The binder covered a largely helical face of an ANTAR domain-containing protein. Along that face ran a stripe of nonpolar side chains, interrupted near its middle by a threonine and a serine and bordered by glutamates, lysines and an arginine. The starting design, a minibinder of 92 residues, laid its second helix along this stripe, with support from its third.

Target sequence: MILKPNLLSQGQMLFSQDEFNKELGLAKEEIIKTAIESVRSALLIEREACAAIVEELAKDQDIGTAQVMVHAAEAIRNRIPSQRI

Starting binder sequence: SKEELKKELAKIMKLIDETEEARVKALEEAIRKNAGNPRLQKRLRHALDHTRRFFRSMRKLARIAVKGSGDQKKAALARLKFFLFVARLVLQ

Predicted complex (target, then binder):
């Protein structure tokens, strides 16, 4: 009767409900935190890539135009995505 | 069944490892390709660190699931599937 291994398994599967729930909760919180941080990181990577393109294009311009473009690149870097939620 | 849950856990753990490998590889390539941009390299290295920490926590959750009862395993497996789905959407 294979169903009887449950009695032997109980001692070997002893994670109290409270300990299991606590450890599960801690792991979930870290996963969520790192996922949110990864989204923010991806947005900042894209911003830097875009700003770098603008700065590269500025190298081919007169000094007045180049200065405006460098200012625009910095504005792209400093954009705060959650201002209006 | 208990055996079906163990097989699903083994599959998801393999998928976690494969997903991490692919993402780490892509980030390392991006770091190499952007050697001339220190600001971008810094952000890519932070993304690599966050990716490794995310999957380390996923493996911790999987190890907790291995130790649990049938109901605990089932609950943890549902969580792992959801987070793996999030990883495939977000850590790209």
């Amino acid at each position: 009767m294979i169903l009887k291994p449950n009695l032997l398994s109980q001692g070997q599967m002893l994670f109290s409900q409270d300990e299991f729930n606590k450890e599960l909760g801690l792991a979930k919180e870290e996963i969520i935190k790192t996922a949110i941080e990864s989204v923010r990181s991806a947005l900042l990577i894209e911003r830097e890539a875009c700003a770098a393109i603008v700065e590269e294009l500025a190298k081919d311009q007169d000094i007045g135009t180049a200065q405006v473009m460098v200012h625009a690149a910095e504005a792209i870097r400093n954009r705060i995505p959650s201002q209006r939620i | 069944s208990k055996e079906e849950l163990k097989k699903e856990l083994a599959k998801i753990m393999k998928l976690i490892d494969e997903t991490e490998e692919a993402r780490v590889k892509a980030l390392e390539e991006a770091i190499r390709k952007n050697a001339g941009n220190p600001r971008l390299q810094k952000r890519l290295r932070h993304a690599l660190d966050h990716t490794r920490r995310f999957f380390r926590s996923m493996r911790k959750l999987a190890r907790i699931a291995v130790k649990g009862s049938g109901d605990q395993k089932k609950a943890a497996l549902a969580r792992l599937k959801f987070f793996l789905f999030v990883a495939r959407l977000v850590l790209q």

All structures and binding effects described here were computed, and none was measured. Each step made one mutation in the parent sequence, meaning the best binder up to that point, and was judged against it.

The first step, F83H, changed a residue in the binder's third helix that lay against the target's Lys28, Ile31 and Ile32. The variant was predicted to bind more weakly. It could not be placed reliably on the target, so its contacts were unknown, but a smaller, more polar ring was probably a poor partner for two isoleucines.

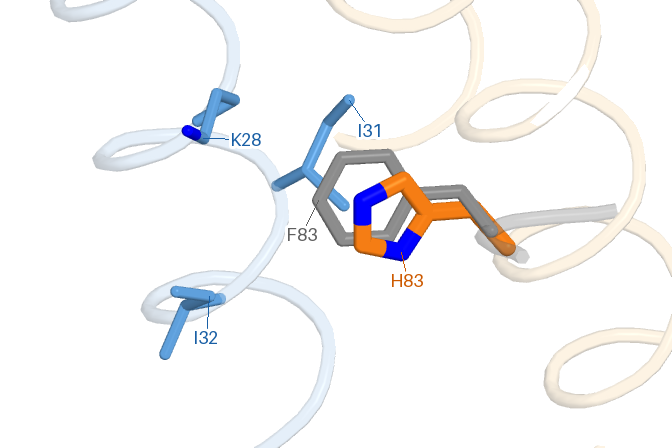
F83H beside Lys28, Ile31 and Ile32, with the old side chain gray, the new one orange and target residues blue. Each close-up shows one of several predicted models, with close polar atoms joined by dashes; some don't hold up in repeat predictions, and the text doesn't count them.

In the second helix, R39G removed an arginine that touched the target's Glu48 and Arg77, despite sharing the latter's charge. The mutation was predicted to destabilize the complex, and no dependable binding arrangement emerged. Any relief from repulsion may have been outweighed by the loss of side-chain contact and by glycine's tendency to loosen a helix.

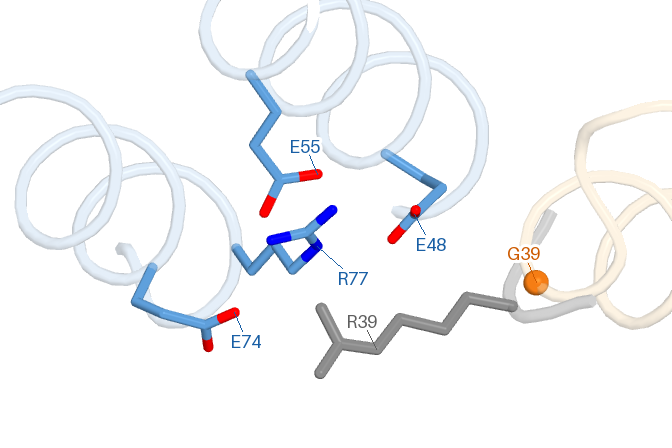
R39G with the target's Glu48, Glu55, Glu74 and Arg77.

F54W enlarged a ring in the same helix that rested on the target's Ile31, Thr34 and Ala35. Weaker binding was predicted. The variant's position was uncertain, though one plausible explanation was that tryptophan's double ring needed more room than the site offered.

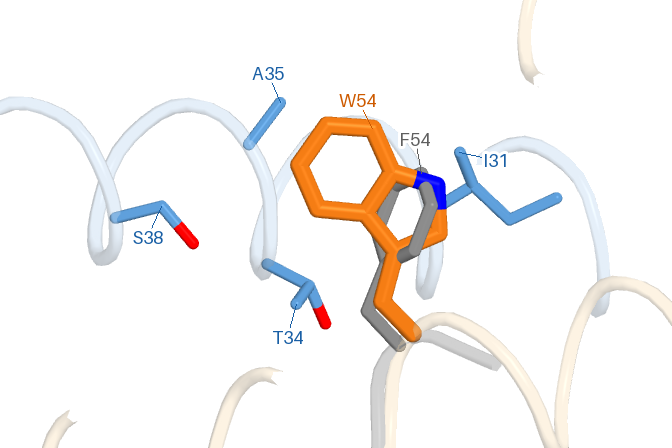
F54W with the target's Ile31, Thr34, Ala35 and Ser38.

L40M replaced a second-helix leucine in contact with the target's Ile45 and Glu48. This variant was predicted to bind more tightly and became the parent sequence. Methionine kept both contacts and also reached Ala49, probably because its longer, unbranched chain could follow the surface further. Elsewhere, the binder's Asn37 gained a hydrogen bond to Glu48 and its Ile64 met Leu24, while its Val90 and Leu91 lost touch with the target's Val39 and Ser38.

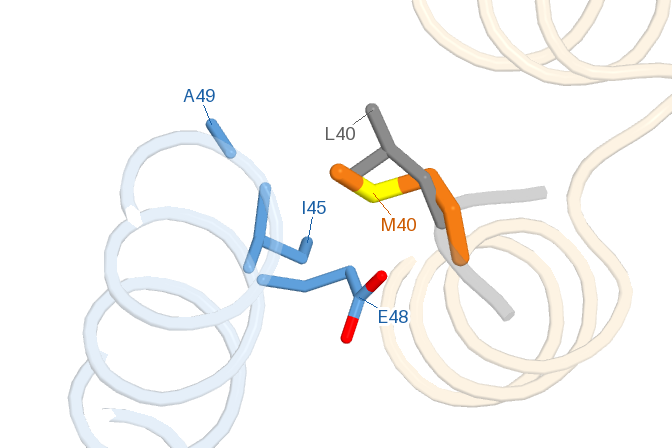
L40M with the target's Ile45, Glu48 and Ala49.

Back in the third helix, Q72W altered a glutamine that leaned on the target's Phe20. The prediction was a large destabilization of the complex, with no trustworthy placement of the binder. Pairing two aromatic rings can be favorable, but here tryptophan may have been too bulky for the space.

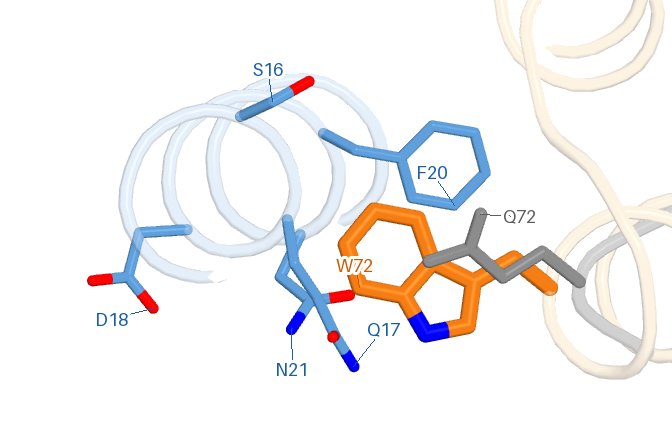
Q72W, overlaid on the parent's pose, with the target's Ser16, Gln17, Asp18, Phe20 and Asn21.

M40K put a charge where the binder's methionine covered the target's Ile45, Glu48 and Ala49. The variant was predicted to bind much more weakly, and its contacts could not be established. Although lysine might have paired with Glu48, the likely cost of shedding water beside Ile45 and Ala49 suggested that this position needed a nonpolar group.

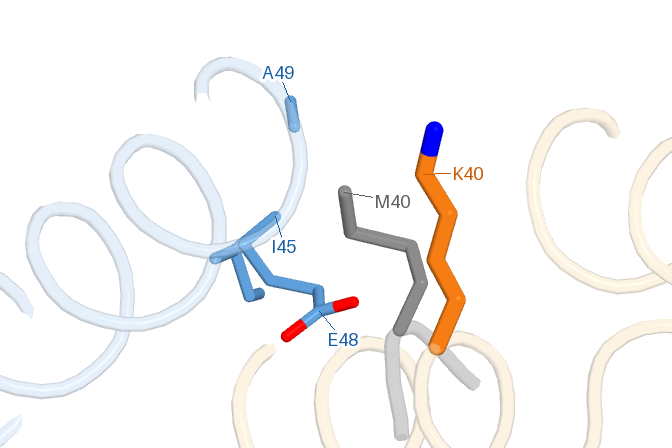
M40K with the target's Ile45, Glu48 and Ala49.

F54Q exchanged the binder's ring over the target's Ile31, Thr34 and Ala35 for a flexible amide. Much weaker binding was predicted, again without a reliable model of the complex. Glutamine presumably lacked the broad, rigid face that phenylalanine had presented to these residues.

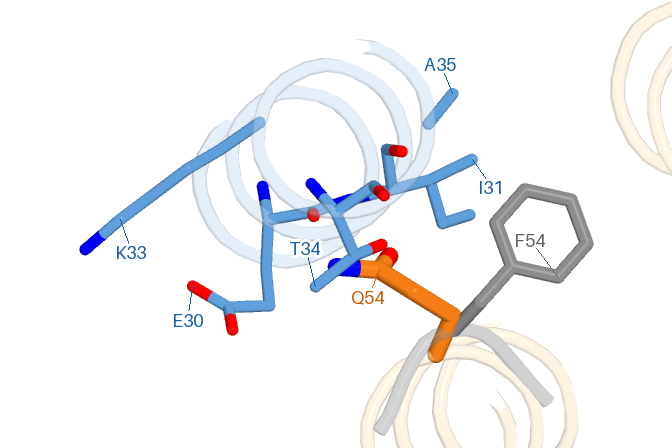
F54Q, overlaid on the parent's pose, with the target's Glu30, Ile31, Lys33, Thr34 and Ala35.

R43L changed a second-helix arginine that lay across the target's Leu44 and Ile45. The mutation was predicted to stabilize the complex greatly, and it joined L40M in the parent sequence. Leucine retained both neighbors and added Glu48, while the binder's distant Lys67 picked up the target's Leu14. The likely lesson was that a branched hydrocarbon could cover this nonpolar patch without the penalty of holding a charge against it.

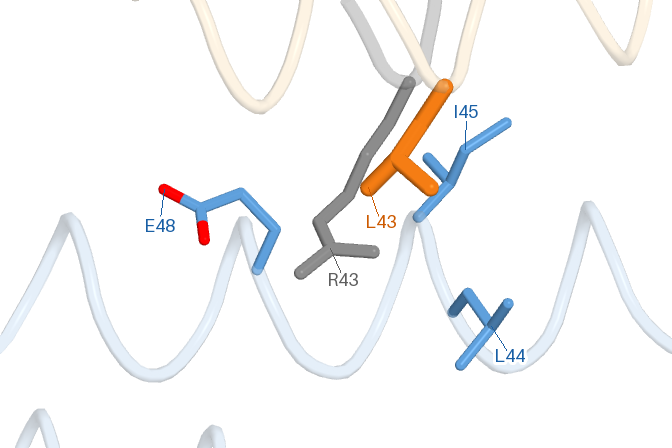
R43L with the target's Leu44, Ile45 and Glu48.

M40W placed a large ring where the binder's methionine met the target's Ile45, Glu48 and Ala49. Predicted binding was about unchanged, so methionine stayed. Tryptophan touched the same residues, and the surrounding changes may have cancelled out. The binder gained a salt bridge from Arg39 to Glu48 and hydrogen bonds from His50 to Ser38 and from Ser57 to Thr34. It lost the bond from Asn37 to Glu48, along with the contacts of Leu43 with Ile45 and of Phe54 with Ile31.

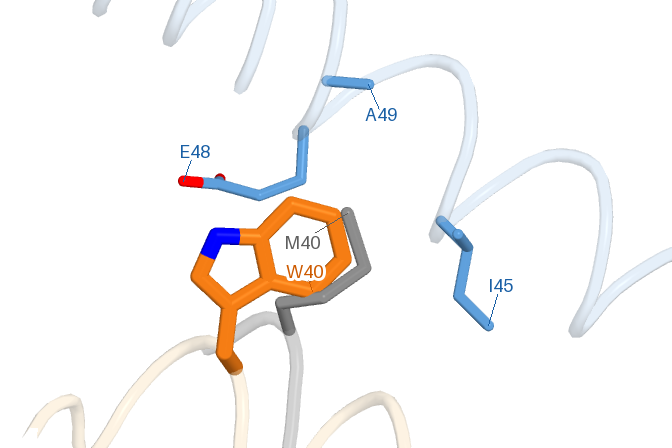
M40W with the target's Ile45, Glu48 and Ala49.

Further along the second helix, M58K replaced a methionine whose only partner was the target's Ile31. This was predicted to destabilize the complex severely. Lysine made no lasting contact with the target, and the binder's Phe54, Leu61 and Lys67 lost hold of Ile31, Leu24 and Leu14, respectively. A charge introduced into the nonpolar cluster around Ile31 had probably disturbed its neighbors as well.

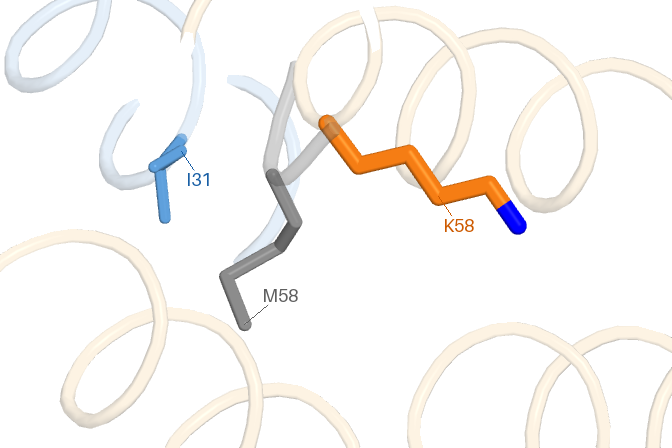
M58K with the target's Ile31.

R39L addressed the binder arginine beside the target's Glu48 and Arg77, which in this parent sequence also formed a salt bridge with Glu74. The variant was predicted to bind more weakly. Leucine kept only Glu48, and the binder's Lys67 slipped off Leu14. Together with the glycine result, this suggested that arginine's reach and positive charge were worth the nearness of Arg77.

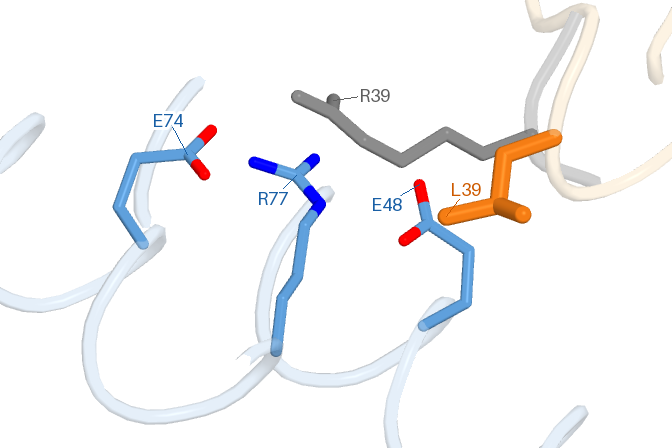
R39L with the target's Glu48, Glu74 and Arg77.

L61A shortened a second-helix side chain that spanned the target's Leu24, Ala27 and Ile31. Little change in binding was predicted, and leucine was retained. Alanine only grazed those residues, and the binder's Arg53 moved near the like-charged Lys33 of the target. The contacts did not explain why the loss was tolerated.

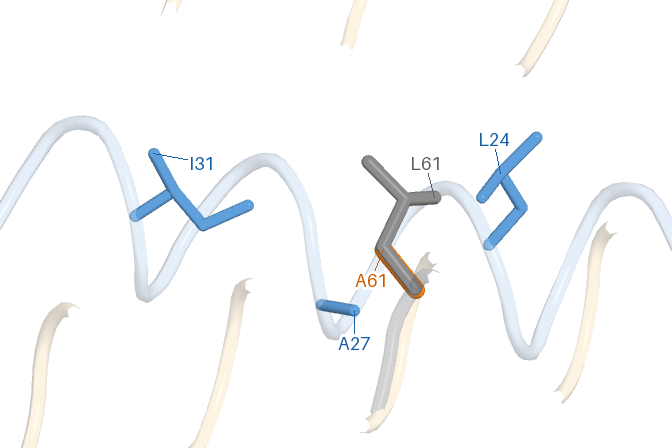
L61A with the target's Leu24, Ala27 and Ile31.

M58L put a branched side chain in place of the binder methionine touching the target's Ile31. The complex was predicted to be about as stable as before, and the mutation was not kept. Leucine preserved that contact, although the binder's Lys67 left Leu14. Set beside the lysine result, this implied that nonpolar character mattered more here than exact shape.

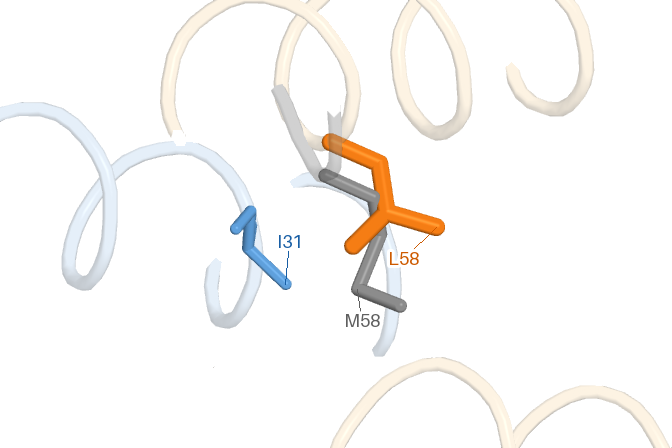
M58L with the target's Ile31.

K67E reversed the charge of a second-helix residue lying against the target's Leu14 and Phe15. It made no appreciable difference to predicted binding and was set aside. Glutamate merely brushed the target's Met13 and Phe20. The binder's Leu61 lost Ala27, while its Arg53 formed a salt bridge with Glu30, touched Thr34 and approached Lys33. Either these shifts balanced or the lysine's contacts had contributed little.

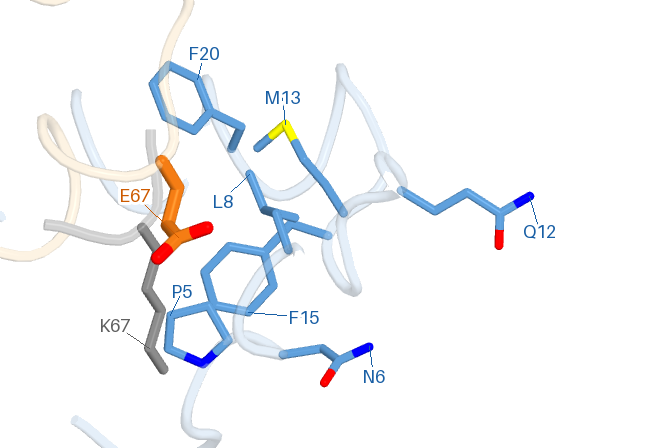
K67E with the target's Pro5, Asn6, Leu8, Gln12, Met13, Phe15 and Phe20.

Near the middle of the second helix, H50K replaced a histidine resting against the target's Glu37. The variant was predicted to bind about as tightly as the parent sequence, which stood. Lysine added a salt bridge to Glu37, and the binder's Lys60 made another with Glu30, while Lys67 lost Leu14. Such charge pairs may have yielded little because water competes well for charged groups at a protein's surface.

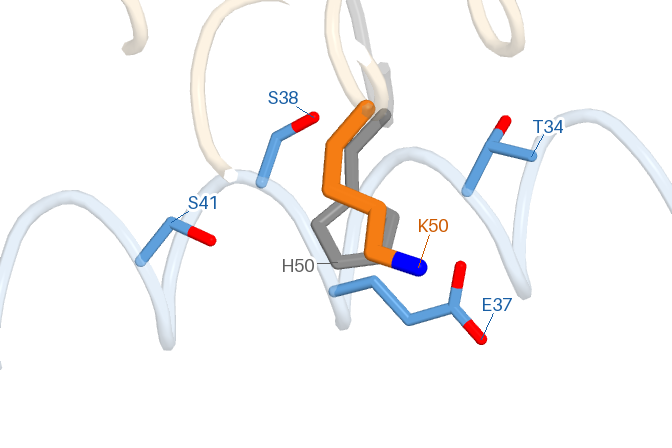
H50K with the target's Thr34, Glu37, Ser38 and Ser41.

H50Y offered a larger ring in place of the same histidine beside the target's Glu37. Predicted stability stayed level, so histidine remained. Tyrosine touched Thr34 as well as Glu37. The binder's Arg53 paired with Glu30 while nearing Lys33, its Gln72 hydrogen-bonded to Gln17, and its Lys67 lost Leu14. Covering more of this polar patch was apparently not enough to help.

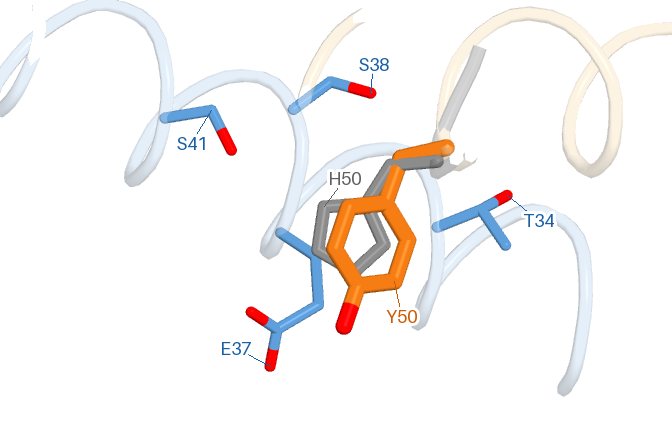
H50Y with the target's Thr34, Glu37, Ser38 and Ser41.

F54H substituted a smaller ring for the binder phenylalanine on the target's Ile31, Thr34 and Ala35. The mutation was predicted to be roughly neutral and was not adopted. Histidine held all three contacts and hydrogen-bonded to Thr34, while the binder's Lys60 paired with Glu30 and Lys67 left Leu14. Given the tryptophan and glutamine results, the site seemed to favor a single flat ring, with the new bond perhaps offsetting histidine's polarity.

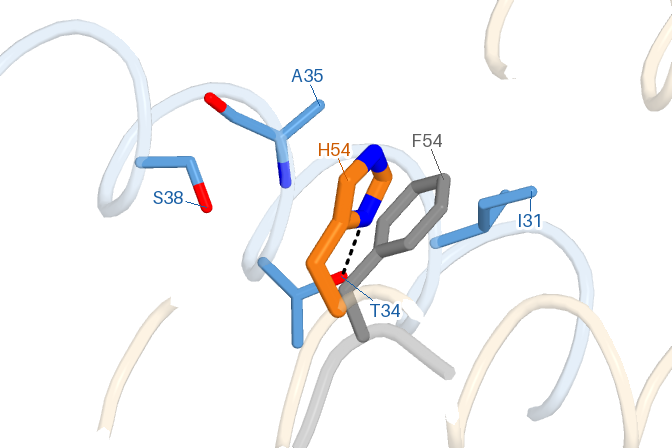
F54H with the target's Ile31, Thr34, Ala35 and Ser38.

L43D introduced an acid where the binder's leucine touched the target's Leu44, Ile45 and Glu48. Binding was predicted to be far weaker, and the variant found no reliable position. Aspartate probably brought a charge onto the nonpolar patch and repelled Glu48 too, consistent with leucine's earlier advantage over arginine.

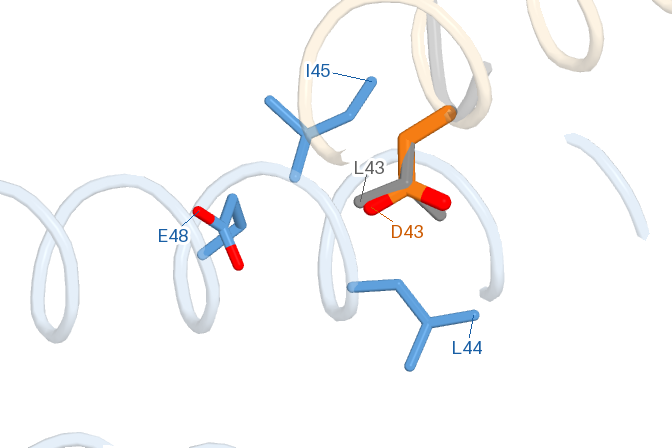
L43D, overlaid on the parent's pose, with the target's Leu44, Ile45 and Glu48.

H50N put a short amide in place of the binder histidine next to the target's Glu37. The variant was predicted to bind more tightly and became the parent sequence. Asparagine touched Thr34 and Glu37 and formed hydrogen bonds to Ser38 and the backbone of Thr34. Nearby, the binder's His46 met and hydrogen-bonded to Glu37 and its Arg53 paired with Glu30, while Lys67 lost both Leu14 and Phe15. The compact amide probably matched the spacing of the target's polar groups better than histidine, lysine or tyrosine had.

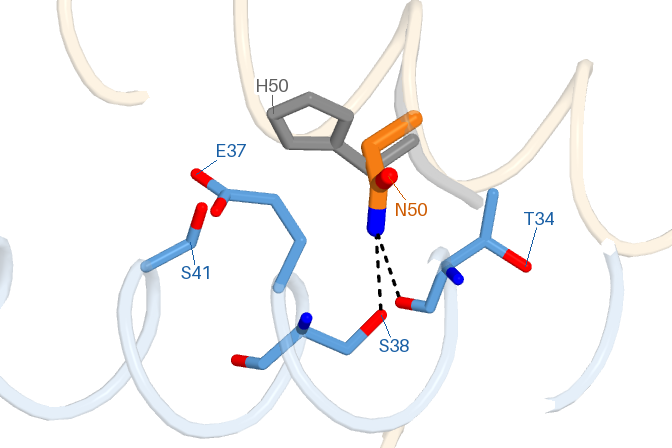
H50N with the target's Thr34, Glu37, Ser38 and Ser41.

The best design overall carried L40M, R43L and H50N. It was predicted to bind much more tightly than the starting design, and its interface was modelled with confidence.

Final binder sequence: SKEELKKELAKIMKLIDETEEARVKALEEAIRKNAGNPRMQKLLRHALDNTRRFFRSMRKLARIAVKGSGDQKKAALARLKFFLFVARLVLQ

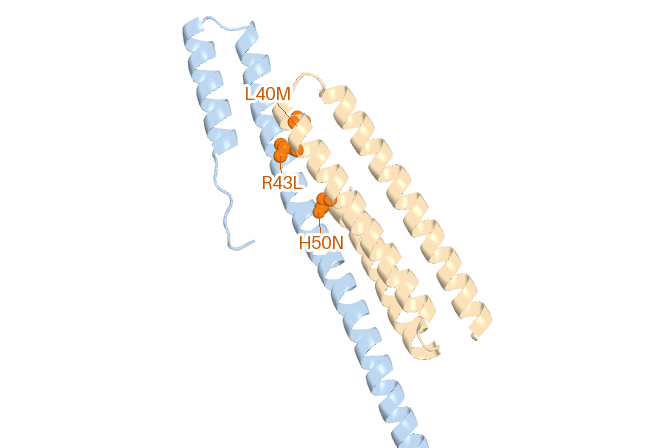
The final complex, with the target pale blue, the binder pale orange and the side chains that differ from the start as orange spheres.

Taken together, the predictions favored nonpolar cover over two regions of the target. Around its Leu44, Ile45 and Ala49, they favored leucine at binder position 43 and methionine or tryptophan at 40. Around its Ile31, they favored methionine or leucine at 58, phenylalanine or histidine at 54, and phenylalanine over histidine at 83. Between these regions, a small hydrogen-bonding amide at binder position 50 suited the target's Thr34 and Ser38, and at the edge, arginine at 39 suited its Glu48 and Glu74.

Binder positions 61 and 67 tolerated the substitutions tried, and an extra salt bridge did not guarantee a predicted gain. The predictions argued against charges at 40, 43 and 58, tryptophan at 54 or 72, glutamine at 54, and giving up the arginine at 39 for glycine or leucine.